# Tuning a minibinder against a HicA family toxin

The binder covers a largely helical surface on a type II toxin-antitoxin HicA family toxin from Alphaproteobacteria, where a small hydrophobic patch lies among charged side chains and neighboring loops. All structures and binding outcomes here are computed, and none has been measured.

Target sequence: MSHHNKKVLEAIFAHPLGSNIDFKDVEHALASYGVAVEEKAANKVSLSKDGRSVIVHRPHQHTLPKDEVATIRGFLIDCGITPEKAA

Starting minibinder, 94 residues: DLKEAREILKILEKGEYEDYREELEKLAKKYGIPSSLEDPELAYYVLRYIARELAKKYLGMSNAEFFAKFPRPKNIKKGLKKLKKFIREIIESQ

In silico complex, binder last:
Amino acid sequence: MSHHNKKVLEAIFAHPLGSNIDFKDVEHALASYGVAVEEKAANKVSLSKDGRSVIVHRPHQHTLPKDEVATIRGFLIDCGITPEKAA
Amino acid sequence: DLKEAREILKILEKGEYEDYREELEKLAKKYGIPSSLEDPELAYYVLRYIARELAKKYLGMSNAEFFAKFPRPKNIKKGLKKLKKFIREIIESQ
Repeated sequence: MSHHNKKVLEAIFAHPLGSNIDFKDVEHALASYGVAVEEKAANKVSLSKDGRSVIVHRPHQHTLPKDEVATIRGFLIDCGITPEKAA
Repeated sequence: DLKEAREILKILEKGEYEDYREELEKLAKKYGIPSSLEDPELAYYVLRYIARELAKKYLGMSNAEFFAKFPRPKNIKKGLKKLKKFIREIIESQ
């Protein structure tokens, strides 16, 4: 498992949330943890695993909106993909 | 497990998550939930895990069915109230 991917997972769960989370890095990290990452439209991305799916919007800017981060966090917790569970 | 569900229901009925922070952190670590989450989010995800396990065991509810019934709430405190009611109903039906 990549140290970079684990660092990205840790950044998603950080408090306070850092301002420089690259969405491409998020997509790559989540895929490495078994999340199906699918483009639905130009700026809509589907994340799915274990019968759960969410739609998130690809940001235009450096920072993921707090609502999108909260959506991703909840999805990952529900799937058991958290820094404390990741090897 | 019913023992853990009864303990957390006791905490839920009091509504004083700050007074039970340490107990919630212990359960979160057991369940693989980030124990660094701030309240009320920590309490919410601990309860959500318990509610999901009870729904599976006593109601035969799949993870997909549970997630459809309890989507991520916009208001965490309101979602927490719904989970408390759901857990109580399962426990009282046993």

At the start, binder P34 and Y45 cover the patch around target F13 and I77, while binder R48, R52 and F67 gather around target D78. Both chains have an arginine at position 52. Each mutant is made from the parent sequence, meaning the best design so far, and compared with it.

## 1. P34R and E41K

For P34R with E41K, predicted binding to the target is lower. In the parent, loop residue P34 rests against target F13, I77 and T82, while E41 in helix 3 grazes target H15. The mutant has no reliable placement, but a long, charged arginine plausibly suits the hydrophobic patch less well than a compact proline.

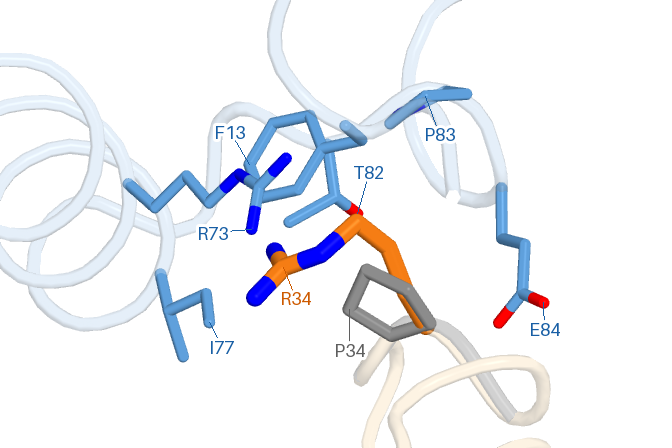
P34R overlaid on the parent pose, with the old side chain gray, the new one orange and target residues, including F13, I77 and T82, blue. The close-ups each come from a single predicted structure, whose polar contacts are dashed; the text counts only contacts that most of the models share.

## 2. A28H and K29Q

Basically, A28H with K29Q pushes predicted binding downward. Both lie in helix 2, where A28 makes no lasting target contact and K29 only brushes target E84. These sparse contacts do not explain the loss.

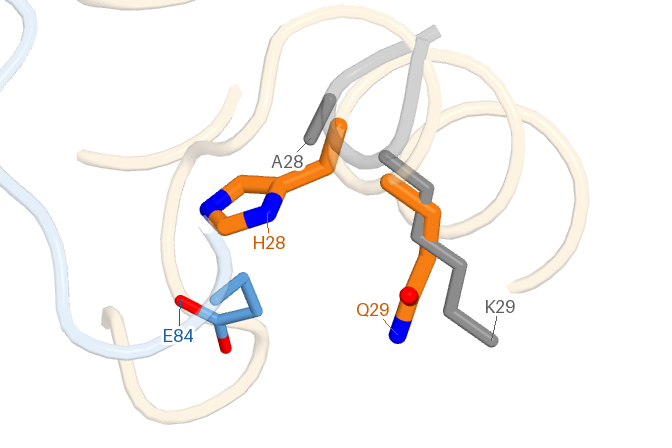
A28H and K29Q, shown with target E84.

## 3. E38N and R52L

With E38N and R52L, the binder is predicted to hold the target less tightly. Loop residue E38 skims target H15, and binder R52 in helix 3 hydrogen bonds to the backbone of target D78. A leucine side chain cannot donate that bond, a possible cause, although E38N may contribute.

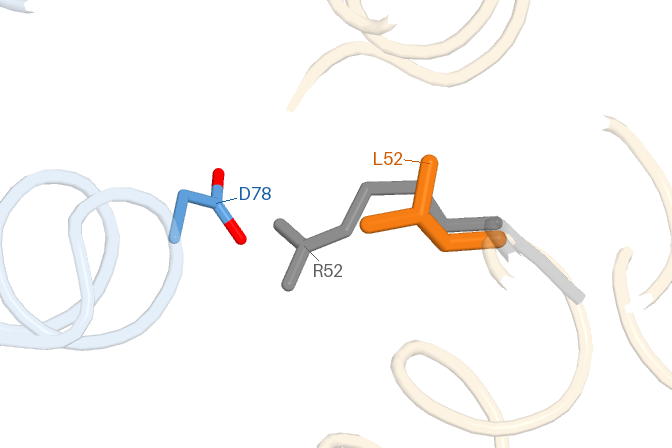
Binder R52L, shown with target D78.

## 4. R52K and R72Y

Relative to the parent sequence, R52K with R72Y seems to leave modelled complex formation unaffected, and the parent stays. Binder R72 sits in a loop, lightly touching target R52, A70, T71 and G74. The mutant's pose is uncertain, but lysine keeps a positive charge and a hydrogen bond donor at position 52, which may still suit target D78.

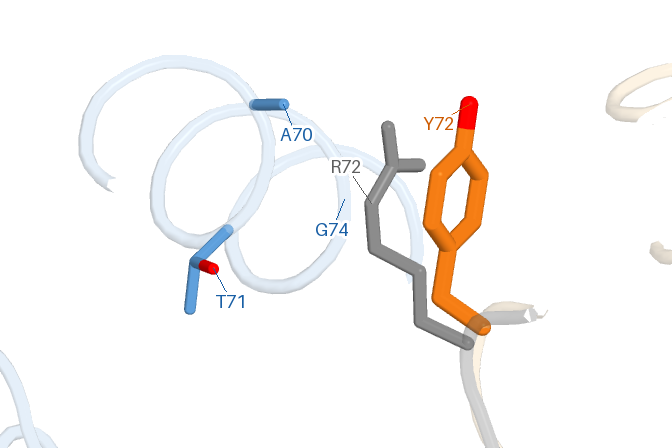
R72Y overlaid on the parent pose, with target A70, T71 and G74.

## 5. G32N and R48N

Predicted binding after G32N and R48N is worse than that of the parent sequence. The loop backbone at G32 hydrogen bonds to target T82, and R48 in helix 3 forms a salt bridge with target D78. Asparagine is less flexible than glycine and lacks arginine's charge and reach, so either mutation could be responsible.

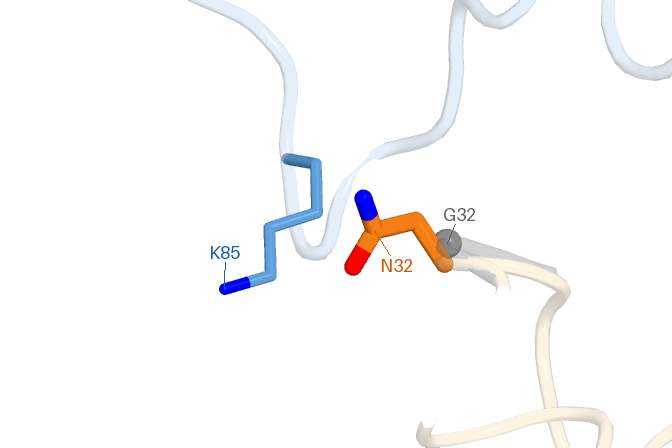
G32N, shown with target K85.

## 6. Y45F

For Y45F, computed binding is lower. Y45, in helix 3, lies against target G74 and I77. Phenylalanine keeps the ring and drops only the hydroxyl, so that group appears to matter, though the parent's contacts do not show why and the mutant cannot be placed reliably.

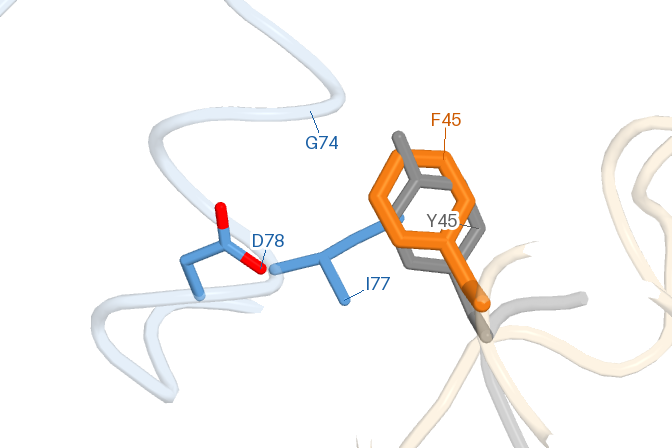
Y45F, shown with target G74, I77 and D78.

## 7. I33N and R52W

Basically, I33N with R52W pushes expected binding downward. Loop residue I33 has only glancing contact with target I77 and E84. Asparagine makes that spot polar, while a bulky, neutral tryptophan may fail to reproduce binder R52's bond to the target D78 backbone.

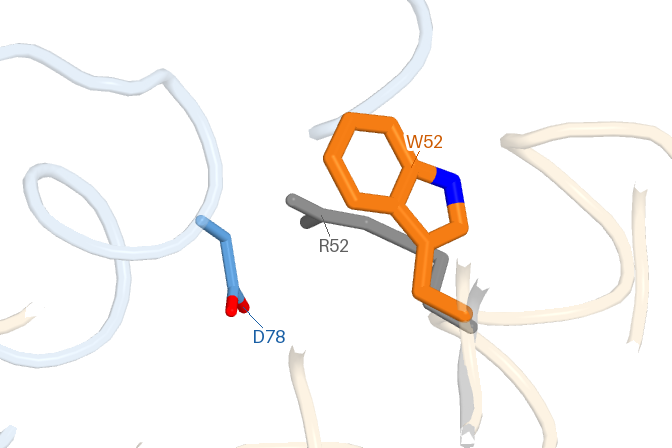
Binder R52W overlaid on the parent pose, with target D78.

## 8. L37A and E38R

With L37A and E38R, the modelled binder appears to bind less tightly. Both loop residues graze target H15, and L37 also brushes target I77. The mutations trim a hydrophobic side chain and reverse a charge, but such faint contacts leave the cause open.

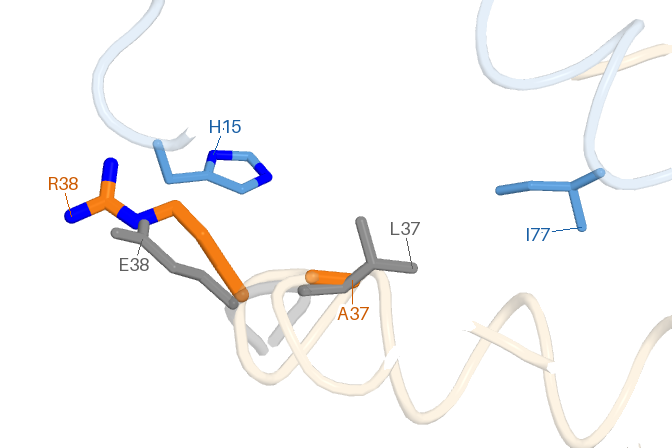
L37A and E38R overlaid on the parent pose, with target H15 and I77.

## 9. K29L and F67L

Relative to the parent sequence, K29L with F67L is predicted to disfavor complex formation. K29 is marginal, near target E84, whereas F67 in helix 4 presses against target R52 and D78. Leucine may be a poor substitute for that flat ring, although its effect is not isolated here.

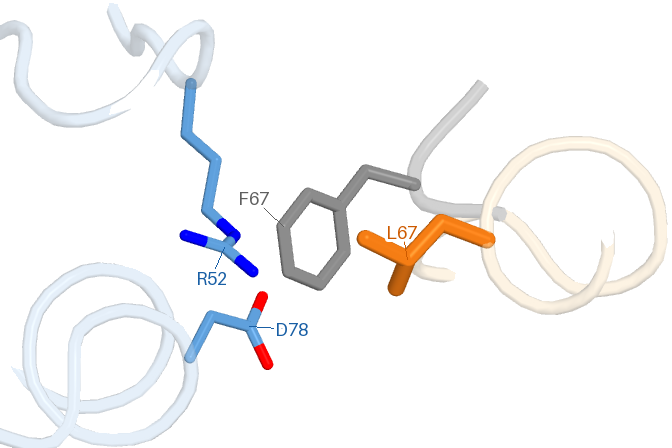
F67L, shown with target R52 and D78.

## 10. R72P

Predicted binding after R72P is better than that of the parent sequence. Where arginine only skimmed the surface, proline settles against target G74, whose lack of a side chain allows a close approach. Proline may also stiffen the binder loop.

Binder F67 now reaches target V54 and F75 too. The hydrogen bonds from binder G32 and R52 are lost, and binder R52 replaces R48 as the positive charge close to target R52. The added packing seems to outweigh those losses, and R72P joins the parent sequence.

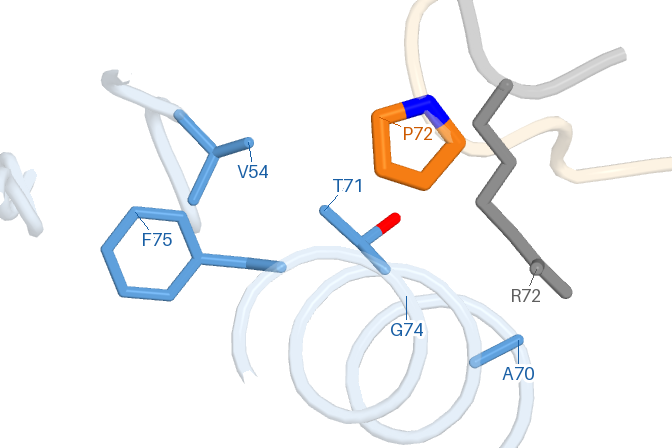
R72P, shown with target V54, A70, T71, G74 and F75.

## 11. F67Y

For F67Y, predicted binding is much lower. The parent's ring fits among target R52, V54, F75 and D78. No dependable pose emerges for the mutant, but an added hydroxyl could crowd this site or become buried without a partner.

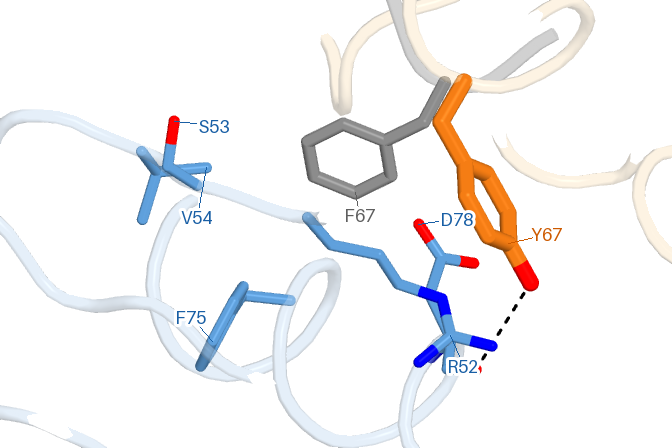
F67Y, shown with target R52, V54, F75 and D78.

## 12. E4D and S36R

Basically, E4D with S36R pushes predicted binding sharply upward. Position 4, in helix 1, has no stable target contact before or after, and loop position 36 only grazes target H15 as either residue.

The binder shifts, however. Its Y31 backbone gains a hydrogen bond to target K85, P34 meets target E84, and Y45 meets target D78. Salt bridges from binder E41 to target R73 and from binder R52 to target D78 disappear, as does the close approach of the two R52 residues. The new seating may explain the gain, but neither mutation can be credited alone. Both are carried forward.

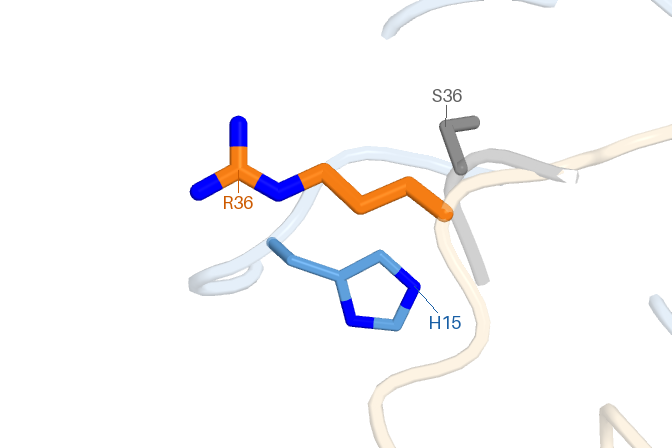
S36R, shown with target H15.

## 13. F67Y

With F67Y in this new parent, the binder is expected to bind far less tightly. F67 now lies against target R52 and D78, and the mutant's placement is unresolved. The same result in two backgrounds suggests that this site tolerates the hydroxyl poorly.

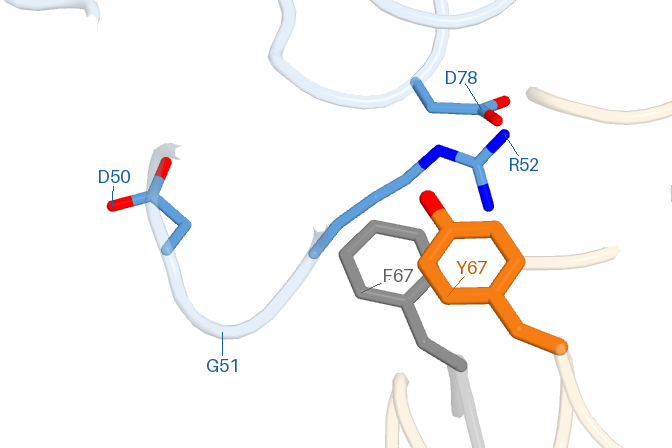
F67Y, shown with target D50, G51, R52 and D78.

## 14. R48Q

Relative to the parent sequence, R48Q seems to strongly disfavor modelled complex formation. Binder R48 leans on target D78 and forms a salt bridge with it, despite lying near target R52. Neutral glutamine would remove both attraction and repulsion, so the salt bridge probably matters more.

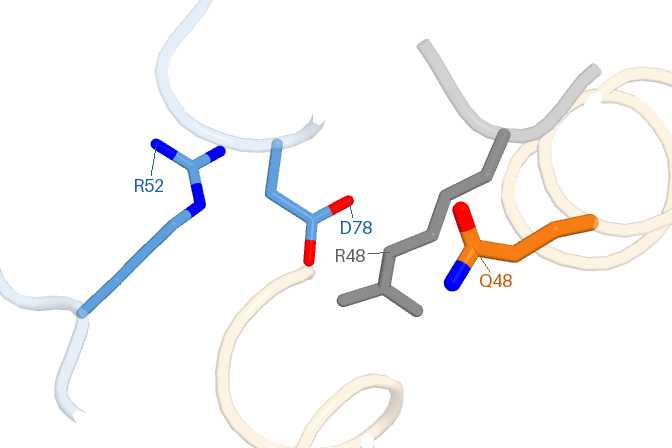
R48Q, shown with target R52 and D78.

## 15. P34K and R48K

Computed binding after P34K and R48K is far worse than that of the parent sequence. P34 nestles against target F13, I77, T82 and E84, and lysine, like arginine earlier, may fit there badly. R48K keeps the charge that pairs with target D78 but shortens the reach, so it could share the blame.

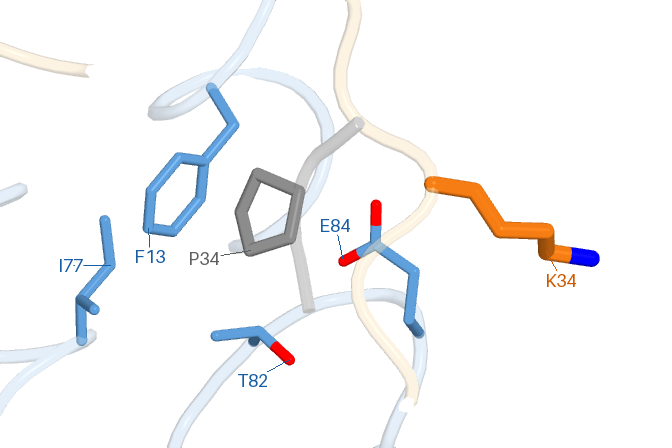
P34K overlaid on the parent pose, with target F13, I77, T82 and E84.

## 16. R52H and P72K

For R52H with P72K, predicted binding is much lower. In this parent, binder R52 again hydrogen bonds to the target D78 backbone, and P72 rests on target R52. Histidine may be too short for that bond, while lysine would loosen the loop and bring positive charge toward the target arginine.

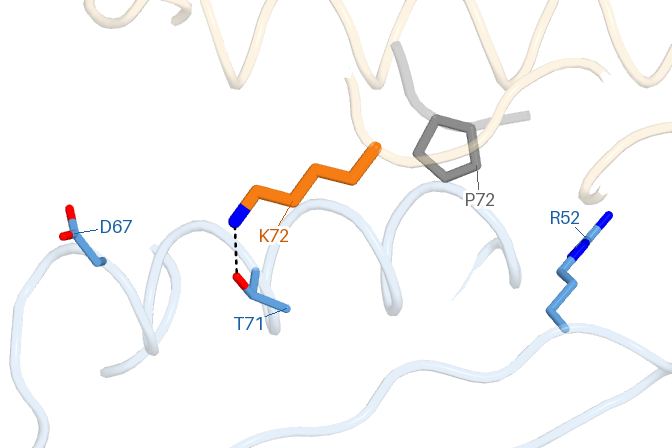
P72K, shown with target R52, D67 and T71.

## 17. Y45M and R48K

Basically, Y45M with R48K pushes modelled binding steeply downward. The binder adopts a different pose, in which K48 still forms a salt bridge with target D78 but no longer packs against it. M45 keeps target I77 while losing tyrosine's contacts with G74 and D78. Preserving charge and hydrophobicity apparently is not enough when the shapes change.

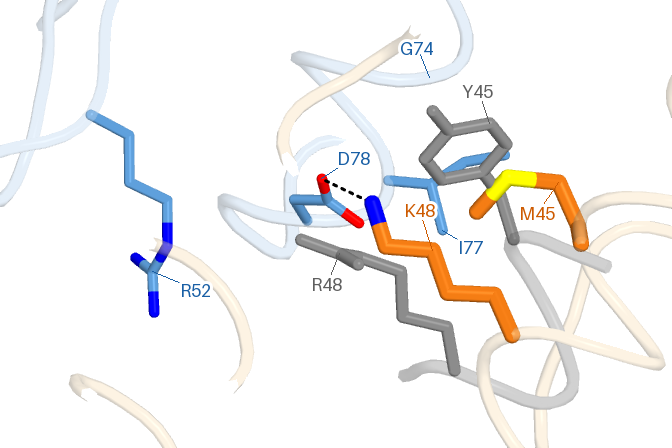
Y45M and R48K, shown with target R52, G74, I77 and D78.

## 18. I33L and R36K

With I33L and R36K, the binder is predicted to bind more tightly. Before and after, position 33 only brushes target T82, E84 and K85, and position 36 grazes target H15. Binder P34 loses its contact with target I77. The contacts do not explain the gain from these conservative loop mutations, and both are kept.

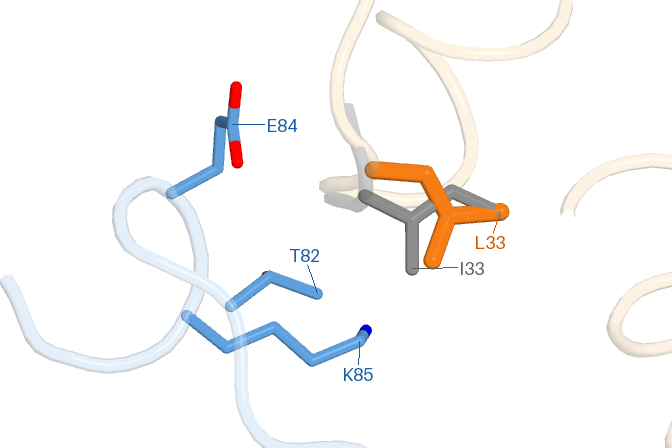
I33L, shown with target T82, E84 and K85.

## What the target wants from a binder

The best design is mutant 18, which carries E4D, I33L, S36K and R72P relative to the start. It has a confidently modelled interface and far better predicted binding than the starting design.

Final sequence: DLKDAREILKILEKGEYEDYREELEKLAKKYGLPSKLEDPELAYYVLRYIARELAKKYLGMSNAEFFAKFPPPKNIKKGLKKLKKFIREIIESQ

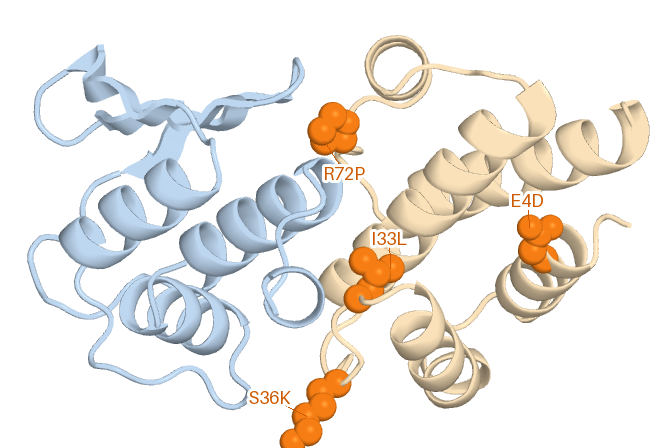
The final complex, with the target pale blue, the binder pale orange and side chains that differ from the start as orange spheres.

The predictions favor surrounding target D78 with an arginine at binder position 48 for the salt bridge, tyrosine at 45 and phenylalanine at 67 for packing, and probably a long, positive hydrogen bond donor at 52. They also favor proline at 72 and, on the evidence of paired mutations, at 34, against target F13, T82 and E84.

Binder Y31 and G32 add backbone hydrogen bonds to target K85 and T82, and binder E38 lies against target H15. Binder L42 covers target F13, and Y49 meets target I77 and K85, though neither is varied here.

The predictions argue against neutralizing position 48, removing the hydroxyl at 45 or adding one at 67, and more tentatively against long, charged residues at 34. They favor leaving the central side chains intact and exploring the loops at the edge of the interface.